Nanobody variants against a DUF4911 domain-containing protein

The target was a DUF4911 domain-containing protein from Bacillota, possibly a single domain of it.

Target sequence: MNLFISSKEYDYHTLVKVAEMAGLAGVVGFHQAGDDYLVTFPDSDKTEALIADYKGRLKDLENNIWSH

Starting nanobody, numbered sequentially along the chain: DVQLVESGGGLVQPGGSLRLSCAASGRTLSDQIIGWFRQAPGKAREFVVAIRWNSGPNDAVSLEGRFTISRDNAKNTVYLQINSLRPEDTAVYYCASGRGRSLIVVEDPSEYDYWGQGTLVTVSS

Backbone model:
Amino acid sequence: MNLFISSKEYDYHTLVKVAEMAGLAGVVGFHQAGDDYLVTFPDSDKTEALIADYKGRLKDLENNIWSH
Amino acid sequence: DVQLVESGGGLVQPGGSLRLSCAASGRTLSDQIIGWFRQAPGKAREFVVAIRWNSGPNDAVSLEGRFTISRDNAKNTVYLQINSLRPEDTAVYYCASGRGRSLIVVEDPSEYDYWGQGTLVTVSS
């Protein structure tokens, strides 16, 4: 399964760091597709849960950024 | 709102090629995901190809390399090229659009807010 992530909202280092924190290092692949990053998850019965956890972690970082 | 109309379906021979069109109207955001799905009788809807509107055809995600996608910005239209047609390609093909969200699983039909009515492709056996 492929997760498209806007490079205008998340930088590459953040995507890799969050993947490491989620235990996905060596599990997912990272590619660039134009102005998007593409995170490729393996074909597994657990992949939907892994994607949901990864998205949740990314959204948590976005919500913790203060405006100023 | 986006309205999507597919066209170009028909009867083709195995090994042939077909180009489907998806004309979009209404509000189209430059960061939308455009996808093609297909559904054969008695089967679940299956992902075929997707692209971010502003990306090039080499940045598309496809089921197989014989499915390619392109667009014409002036006509607000996306094209699906299907090469090396096989009888198992017989299906109704749907164009779909997802709003410009930053976290999108392109193979998941629930990510797409707007759907066309479909165009039938029949590959003779």

All structures and binding effects described here were computed, and none were measured.

The starting design served as the initial reference. D59S shortened a binder CDR2 aspartate that rested against target A33 and hydrogen-bonded to the backbone of target G34. With this mutation, affinity was predicted to fall sharply, and the reference was kept. The variant had no reliable pose. Serine may have been too short to reach the G34 backbone, although no structure could confirm this.

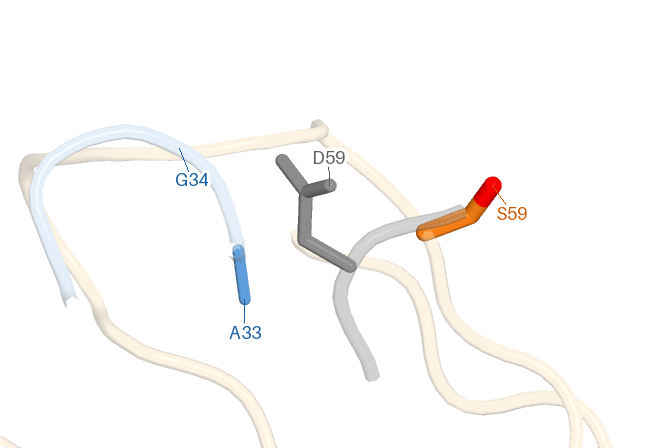
D59S near target A33 and G34, with the variant laid onto the earlier pose (old side chain gray, new one orange, target residues blue). Only one of the repeated predictions is pictured each time, with dashes for its possible hydrogen bonds; the text counts only contacts that most of the models share.

R52V replaced a CDR2 arginine that lay against target D36 and formed a salt bridge with it. Once valine was in place, the binder was predicted to bind far more tightly, and this variant became the reference. V52 packed against target F4 and A33. Elsewhere, binder D31 gained a salt bridge with target K8, binder S55 met target A33, and binder I104 met target F4. Binder D59 lost its hydrogen bond, and binder V61 left target F4 and L38. A compact hydrophobic residue probably suited this nonpolar patch and let the neighboring loops settle, outweighing the lost ion pair.

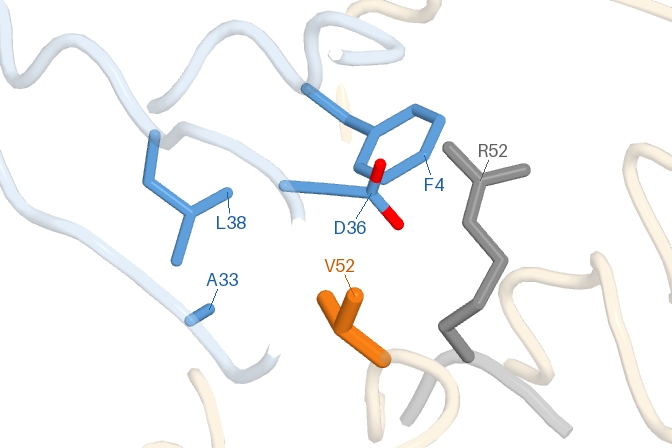
R52V with target F4, A33, D36 and L38.

D59L/R101L changed two binder residues with little contact in the reference: D59 brushed target A33, G34 and L38, and R101 in CDR3 grazed target F4. The pair was predicted to hurt binding and was dropped. L59 packed against target A33 and L38, while L101 stayed marginal, but binder V52 and S55 both lost contact with A33. The leucine at 59 may have displaced its neighbors, though the two mutations could not be separated.

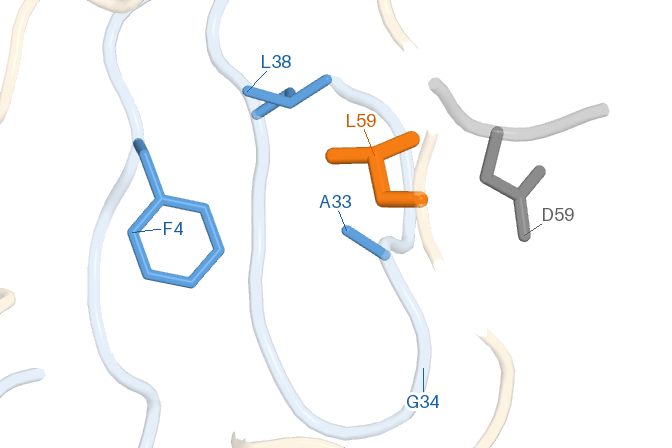
D59L with target F4, A33, G34 and L38.

S55G/S102A trimmed two binder serines. S55 in CDR2 had rested on target A33, while S102 in CDR3 had made a backbone hydrogen bond with target S6 and leaned on target E9. Upon these mutations, the complex was predicted to form more readily, and the variant became the reference, retaining R52V. A102 kept both interactions, and G55 only skimmed target A33 and G34. Neither hydroxyl seemed necessary. Glycine may have eased the CDR2 turn, or alanine may have been easier to bury, but no new contact explained the gain.

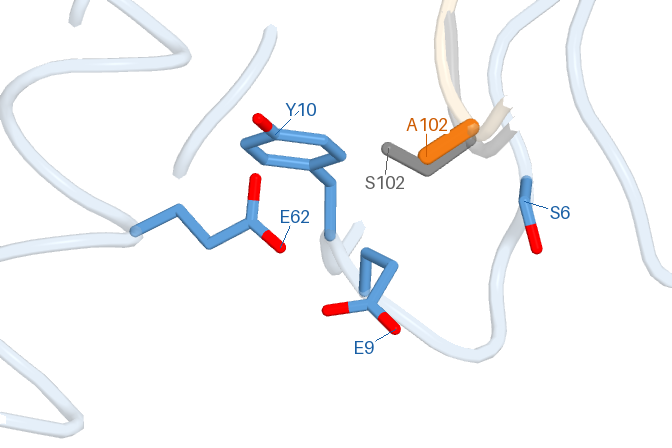
S102A with target S6, E9, Y10 and E62.

D31N/V106L altered binder D31 in CDR1, the salt-bridge partner of target K8, and V106 in CDR3, which bonded backbone to backbone with target N2 and packed against N2 and F4. With both changes, affinity was expected to decrease, so the reference stood. N31 had no lasting contact with the target. L106 kept the backbone bond and the F4 contact, but its packing moved from target N2 to L38. Losing the charge opposite K8 was a plausible cause, though the larger leucine may have contributed.

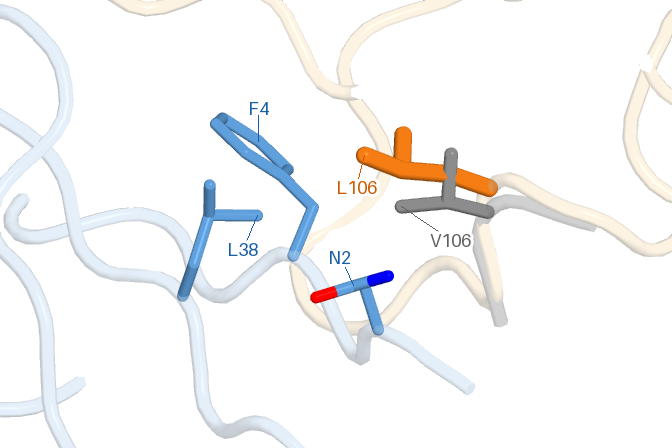
V106L with target N2, F4 and L38.

V105P/E107D fell in the CDR3 segment beside the target's first strand. Binder V105 had only light contacts with target M1, N2, L3, I51 and K55. Binder E107 packed against M1 and N2 and hydrogen-bonded to both the backbone and side chain of N2. Once the pair was introduced, the binder was predicted to bind far more loosely, and it was set aside. No dependable pose emerged. Proline could have distorted the strand pairing, and aspartate could have fallen short of N2.

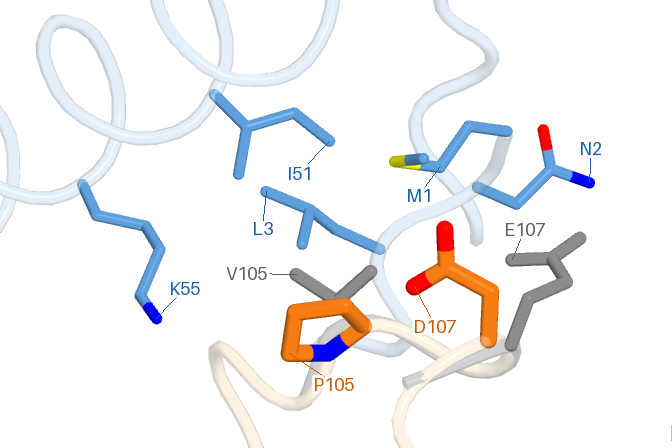
V105P and E107D with target M1, N2, L3, I51 and K55.

N54S/E107N combined a change at binder N54 in CDR2, which grazed target G34, with a shorter, neutral residue in place of E107 at target M1 and N2. The prediction indicated substantial harm to binding, and the reference was unchanged. S54 lay loosely near target D36. N107 kept the M1 contact and the bond to the N2 backbone, but lost the packing and side-chain bond with N2. Glutamate's reach or charge may have mattered, though N54S was not tested alone.

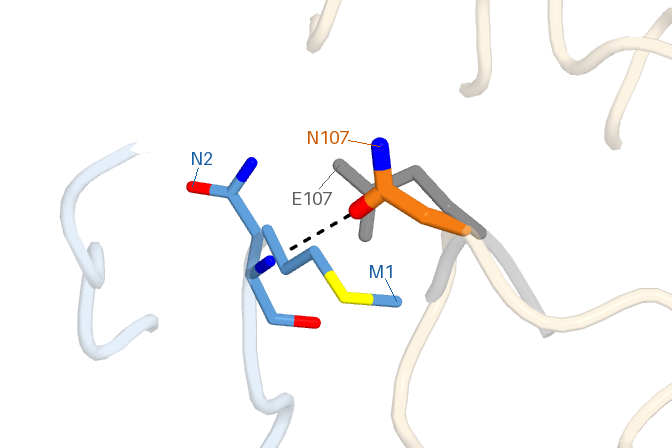
E107N with target M1 and N2.

E111L replaced the binder CDR3 glutamate that formed a salt bridge with target K55. Upon this mutation, the modelled complex formed much less readily, and the variant was discarded. L111 made only glancing contact with K55. As a single mutation, it suggested that this helix lysine needed an acidic partner and that a hydrophobic side chain could not compensate.

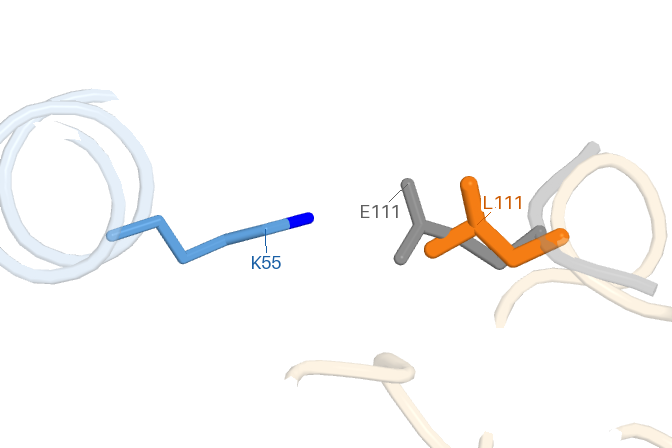
E111L with target K55.

I104F enlarged a binder CDR3 residue that paired with the backbone of target F4 and packed against that residue. With phenylalanine here, affinity was predicted to decrease, and isoleucine was retained. F104 kept both interactions, but binder V52 lost its contact with target A33. The ring may have crowded the cluster around F4, and it also gave up the β-branching that tends to favor a strand.

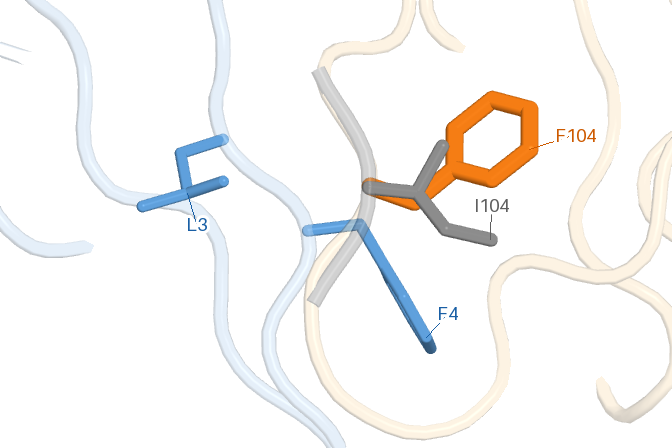
I104F with target L3 and F4.

E107R reversed the charge of the binder residue that held target M1 and N2. Once arginine was in place, the binder was expected to bind much more loosely, and the mutation was dropped. The complex could not be modelled with confidence. Arginine cannot accept hydrogen bonds through its side chain as glutamate does, and its positive charge may have been unwelcome near the start of the target chain.

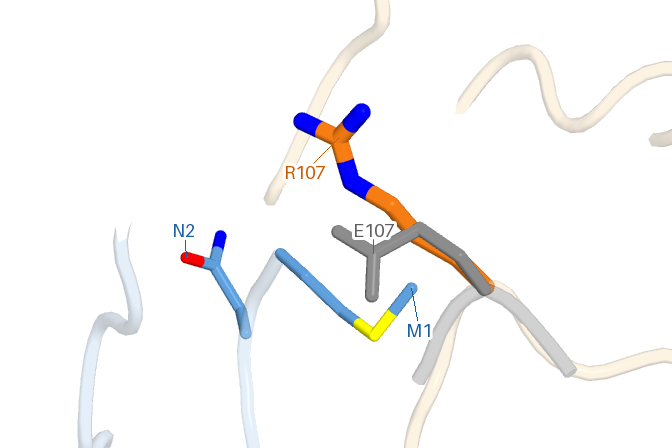
E107R with target M1 and N2.

I33E/I104Q put polar residues in place of two binder isoleucines, I33 in CDR1 and I104 in CDR3, both of which packed against target F4. The pair looked strongly harmful to predicted binding and was not kept. No trustworthy pose was found. Placing a charge and an amide against an aromatic ring probably disrupted the hydrophobic cluster, although each mutation's share was unknown.

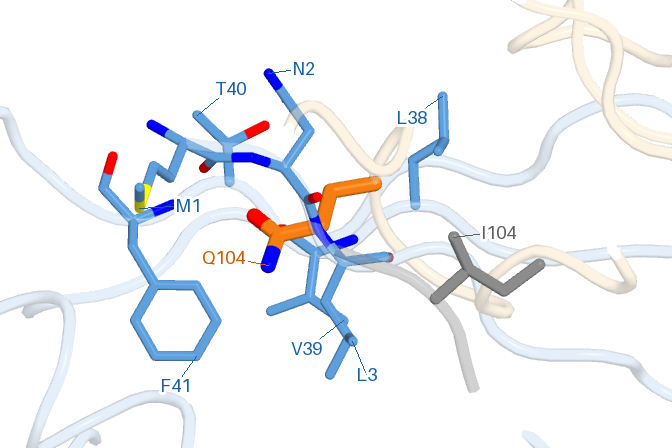
I104Q near target M1, N2, L3 and L38 to F41, with the variant laid onto the earlier pose.

L103A shortened a binder CDR3 leucine that sat among target I5, Y10, K55, L58 and K59, between the first strand and a helix. Upon this mutation, the complex was predicted to form less readily, so leucine stayed. A103 made only faint contacts with target L3, F4, I5 and K55. A methyl group probably left the pocket underfilled.

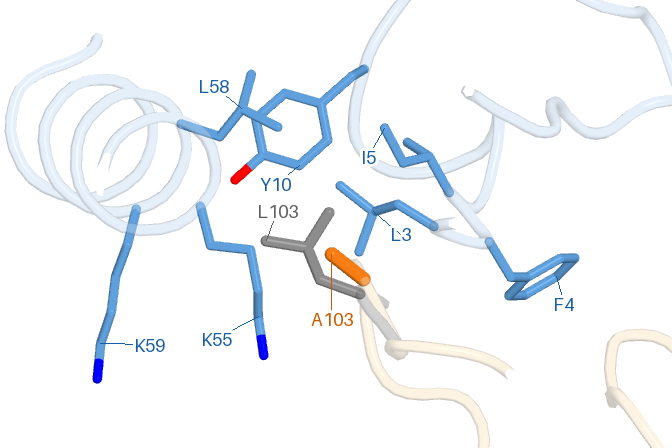
L103A with target L3, F4, I5, Y10, K55, L58 and K59.

L103F placed an aromatic ring where the same leucine had met target I5, Y10, K55, L58 and K59. With this change, affinity was expected to decrease, and the reference held. F103 kept all of those partners and added target L3, so the contacts did not explain the loss. The rigid ring may have fitted the pocket less comfortably than leucine.

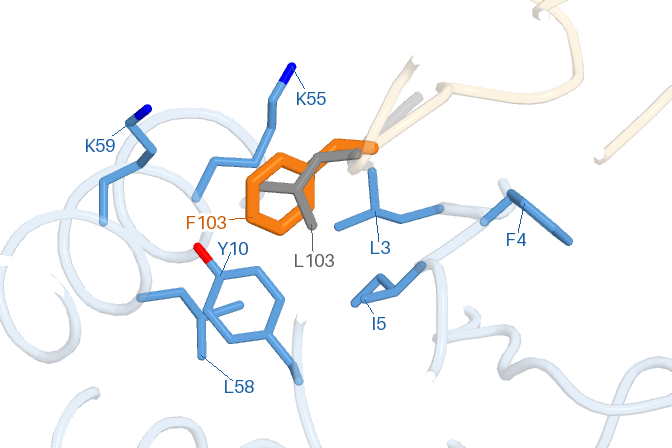
L103F with target L3, F4, I5, Y10, K55, L58 and K59.

N54S/E107Y again changed binder N54, which lightly met target G34, and put tyrosine in place of the glutamate bonded to target N2. Once both were introduced, the binder was predicted to bind far more loosely, and neither was carried forward. The pose was too uncertain to interpret. A bulky neutral ring probably could not reproduce glutamate's hydrogen bonds, though a contribution from N54S remained possible.

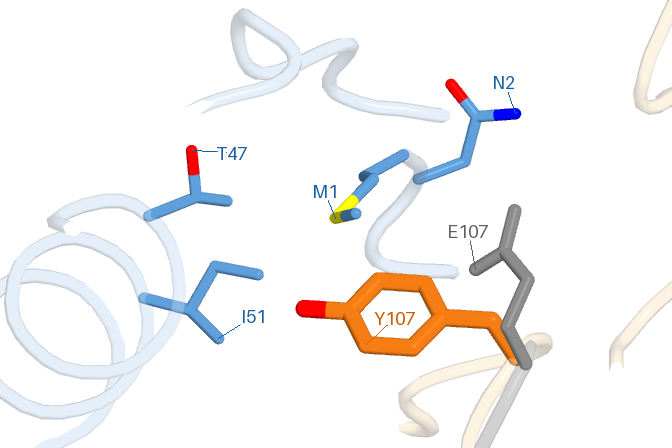
E107Y with target M1, N2, T47 and I51.

I33L exchanged the binder isoleucine lying against target F4 for its isomer. The calculation pointed to a large loss of binding, and the variant was set aside. It gave no convincing pose. Since size and hydrophobicity were nearly unchanged, the position probably depended on isoleucine's shape, either to meet F4 or to support the binder's own loops.

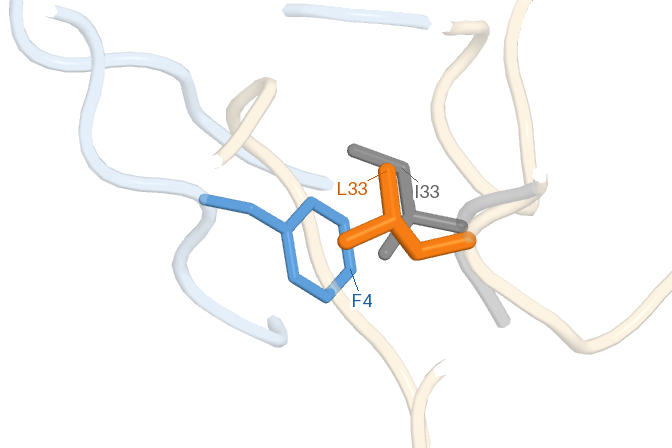
I33L near target F4, with the variant laid onto the earlier pose.

D31E/L103Y lengthened the binder aspartate paired with target K8 and replaced the leucine among target I5, Y10, K55, L58 and K59. Upon these mutations, the modelled complex formed less readily, and the reference remained. E31 made no stable contact despite keeping the charge, which suggested that length mattered too. Y103 reached target L3 but lost L58 and K59, consistent with an awkward fit for aromatic rings. Either change could have caused the decline.

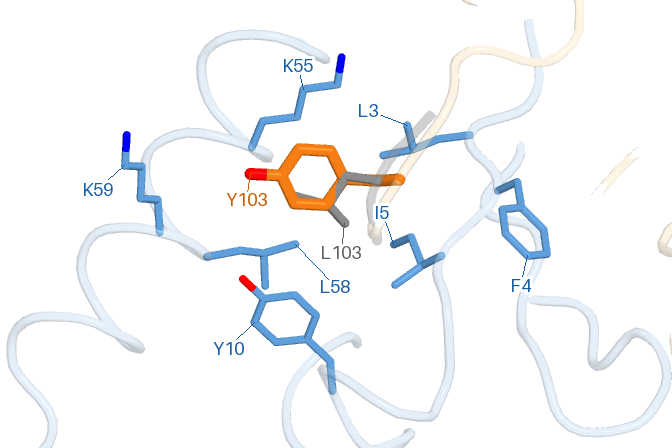
L103Y with target L3, F4, I5, Y10, K55, L58 and K59.

V52R/E107N restored arginine where binder V52 packed against target F4, A33 and L38, and replaced E107 at target M1 and N2. With this pair, affinity was predicted to drop steeply, and the variant was dropped. The pose shifted. R52 regained the salt bridge with target D36, bonded to the F4 backbone and lay against F4 and S6. N107 kept both hydrogen bonds to target N2, and binder V61 returned to target F4 and L38. However, binder I104 lost its packing on F4, binder E111 lost its salt bridge with target K55, and binder D59 left target A33 and came near the like charge of D36. The shift probably cost more than the added contacts supplied, though neither mutation could be blamed alone.

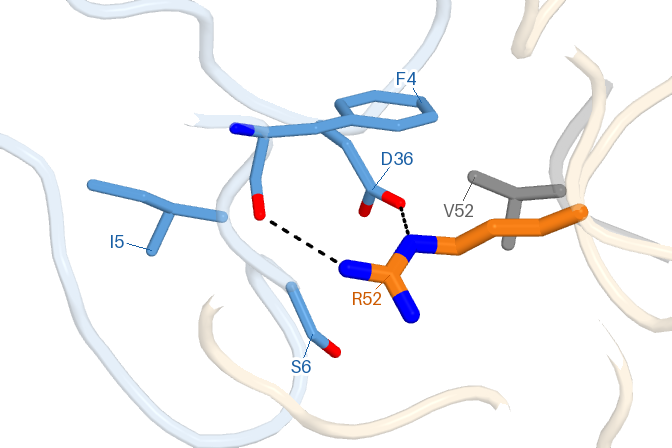
V52R with target F4, I5, S6 and D36, with the old binder laid onto the new pose.

G55R/N58Y enlarged two binder CDR2 residues: G55, which skimmed target A33 and G34, and N58, which grazed target H31. The pair was predicted to hurt binding and was not retained. R55 only brushed target G34, and Y58 found no consistent partner. The added bulk brought no useful contact, and losing glycine may have strained the loop.

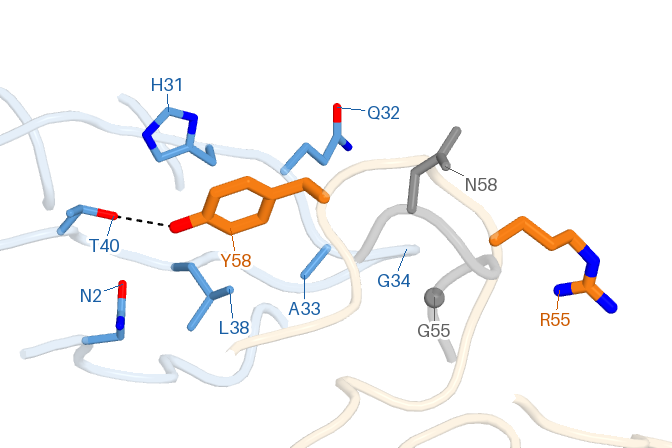
G55R and N58Y with target N2, H31 to G34, L38 and T40.

The best design overall was R52V/S55G/S102A. It was predicted to bind far better than the start, with moderate confidence in the modelled interface.

Final sequence: DVQLVESGGGLVQPGGSLRLSCAASGRTLSDQIIGWFRQAPGKAREFVVAIVWNGGPNDAVSLEGRFTISRDNAKNTVYLQINSLRPEDTAVYYCASGRGRALIVVEDPSEYDYWGQGTLVTVSS

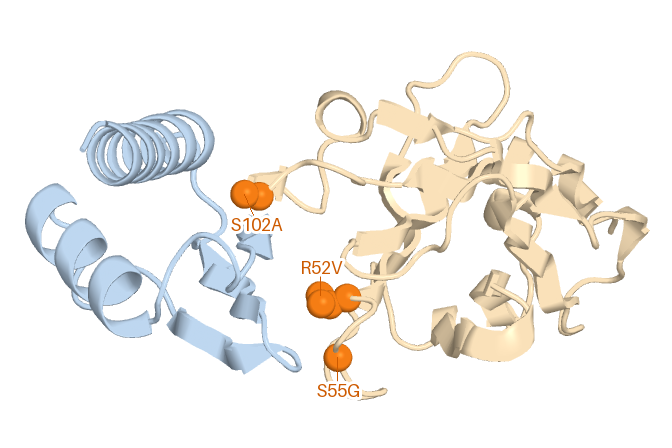
The final complex, with the target pale blue, the binder pale orange and side chains that differ from the start as orange spheres.

The predictions favored a binder whose CDR3 ran along the target's first strand, with backbone bonds from A102, I104 and V106 to target S6, F4 and N2. Target F4 was best surrounded by compact, branched hydrophobic residues, namely binder I33, V52, I104 and V106. The pocket by target I5, Y10 and L58 preferred leucine at binder position 103 over smaller or aromatic side chains.

Around this core, the predictions favored acidic binder residues: E107 at target M1 and N2, E111 at target K55, D59 by target H31, A33 and G34, and, less certainly, D31 at target K8. Small residues at binder positions 55 and 102 were favored as a pair. The changes to avoid were arginine at 52, removing or reversing the acidic charges, and altering the shape or polarity of the residues around target F4, where even leucine for isoleucine carried a large predicted cost.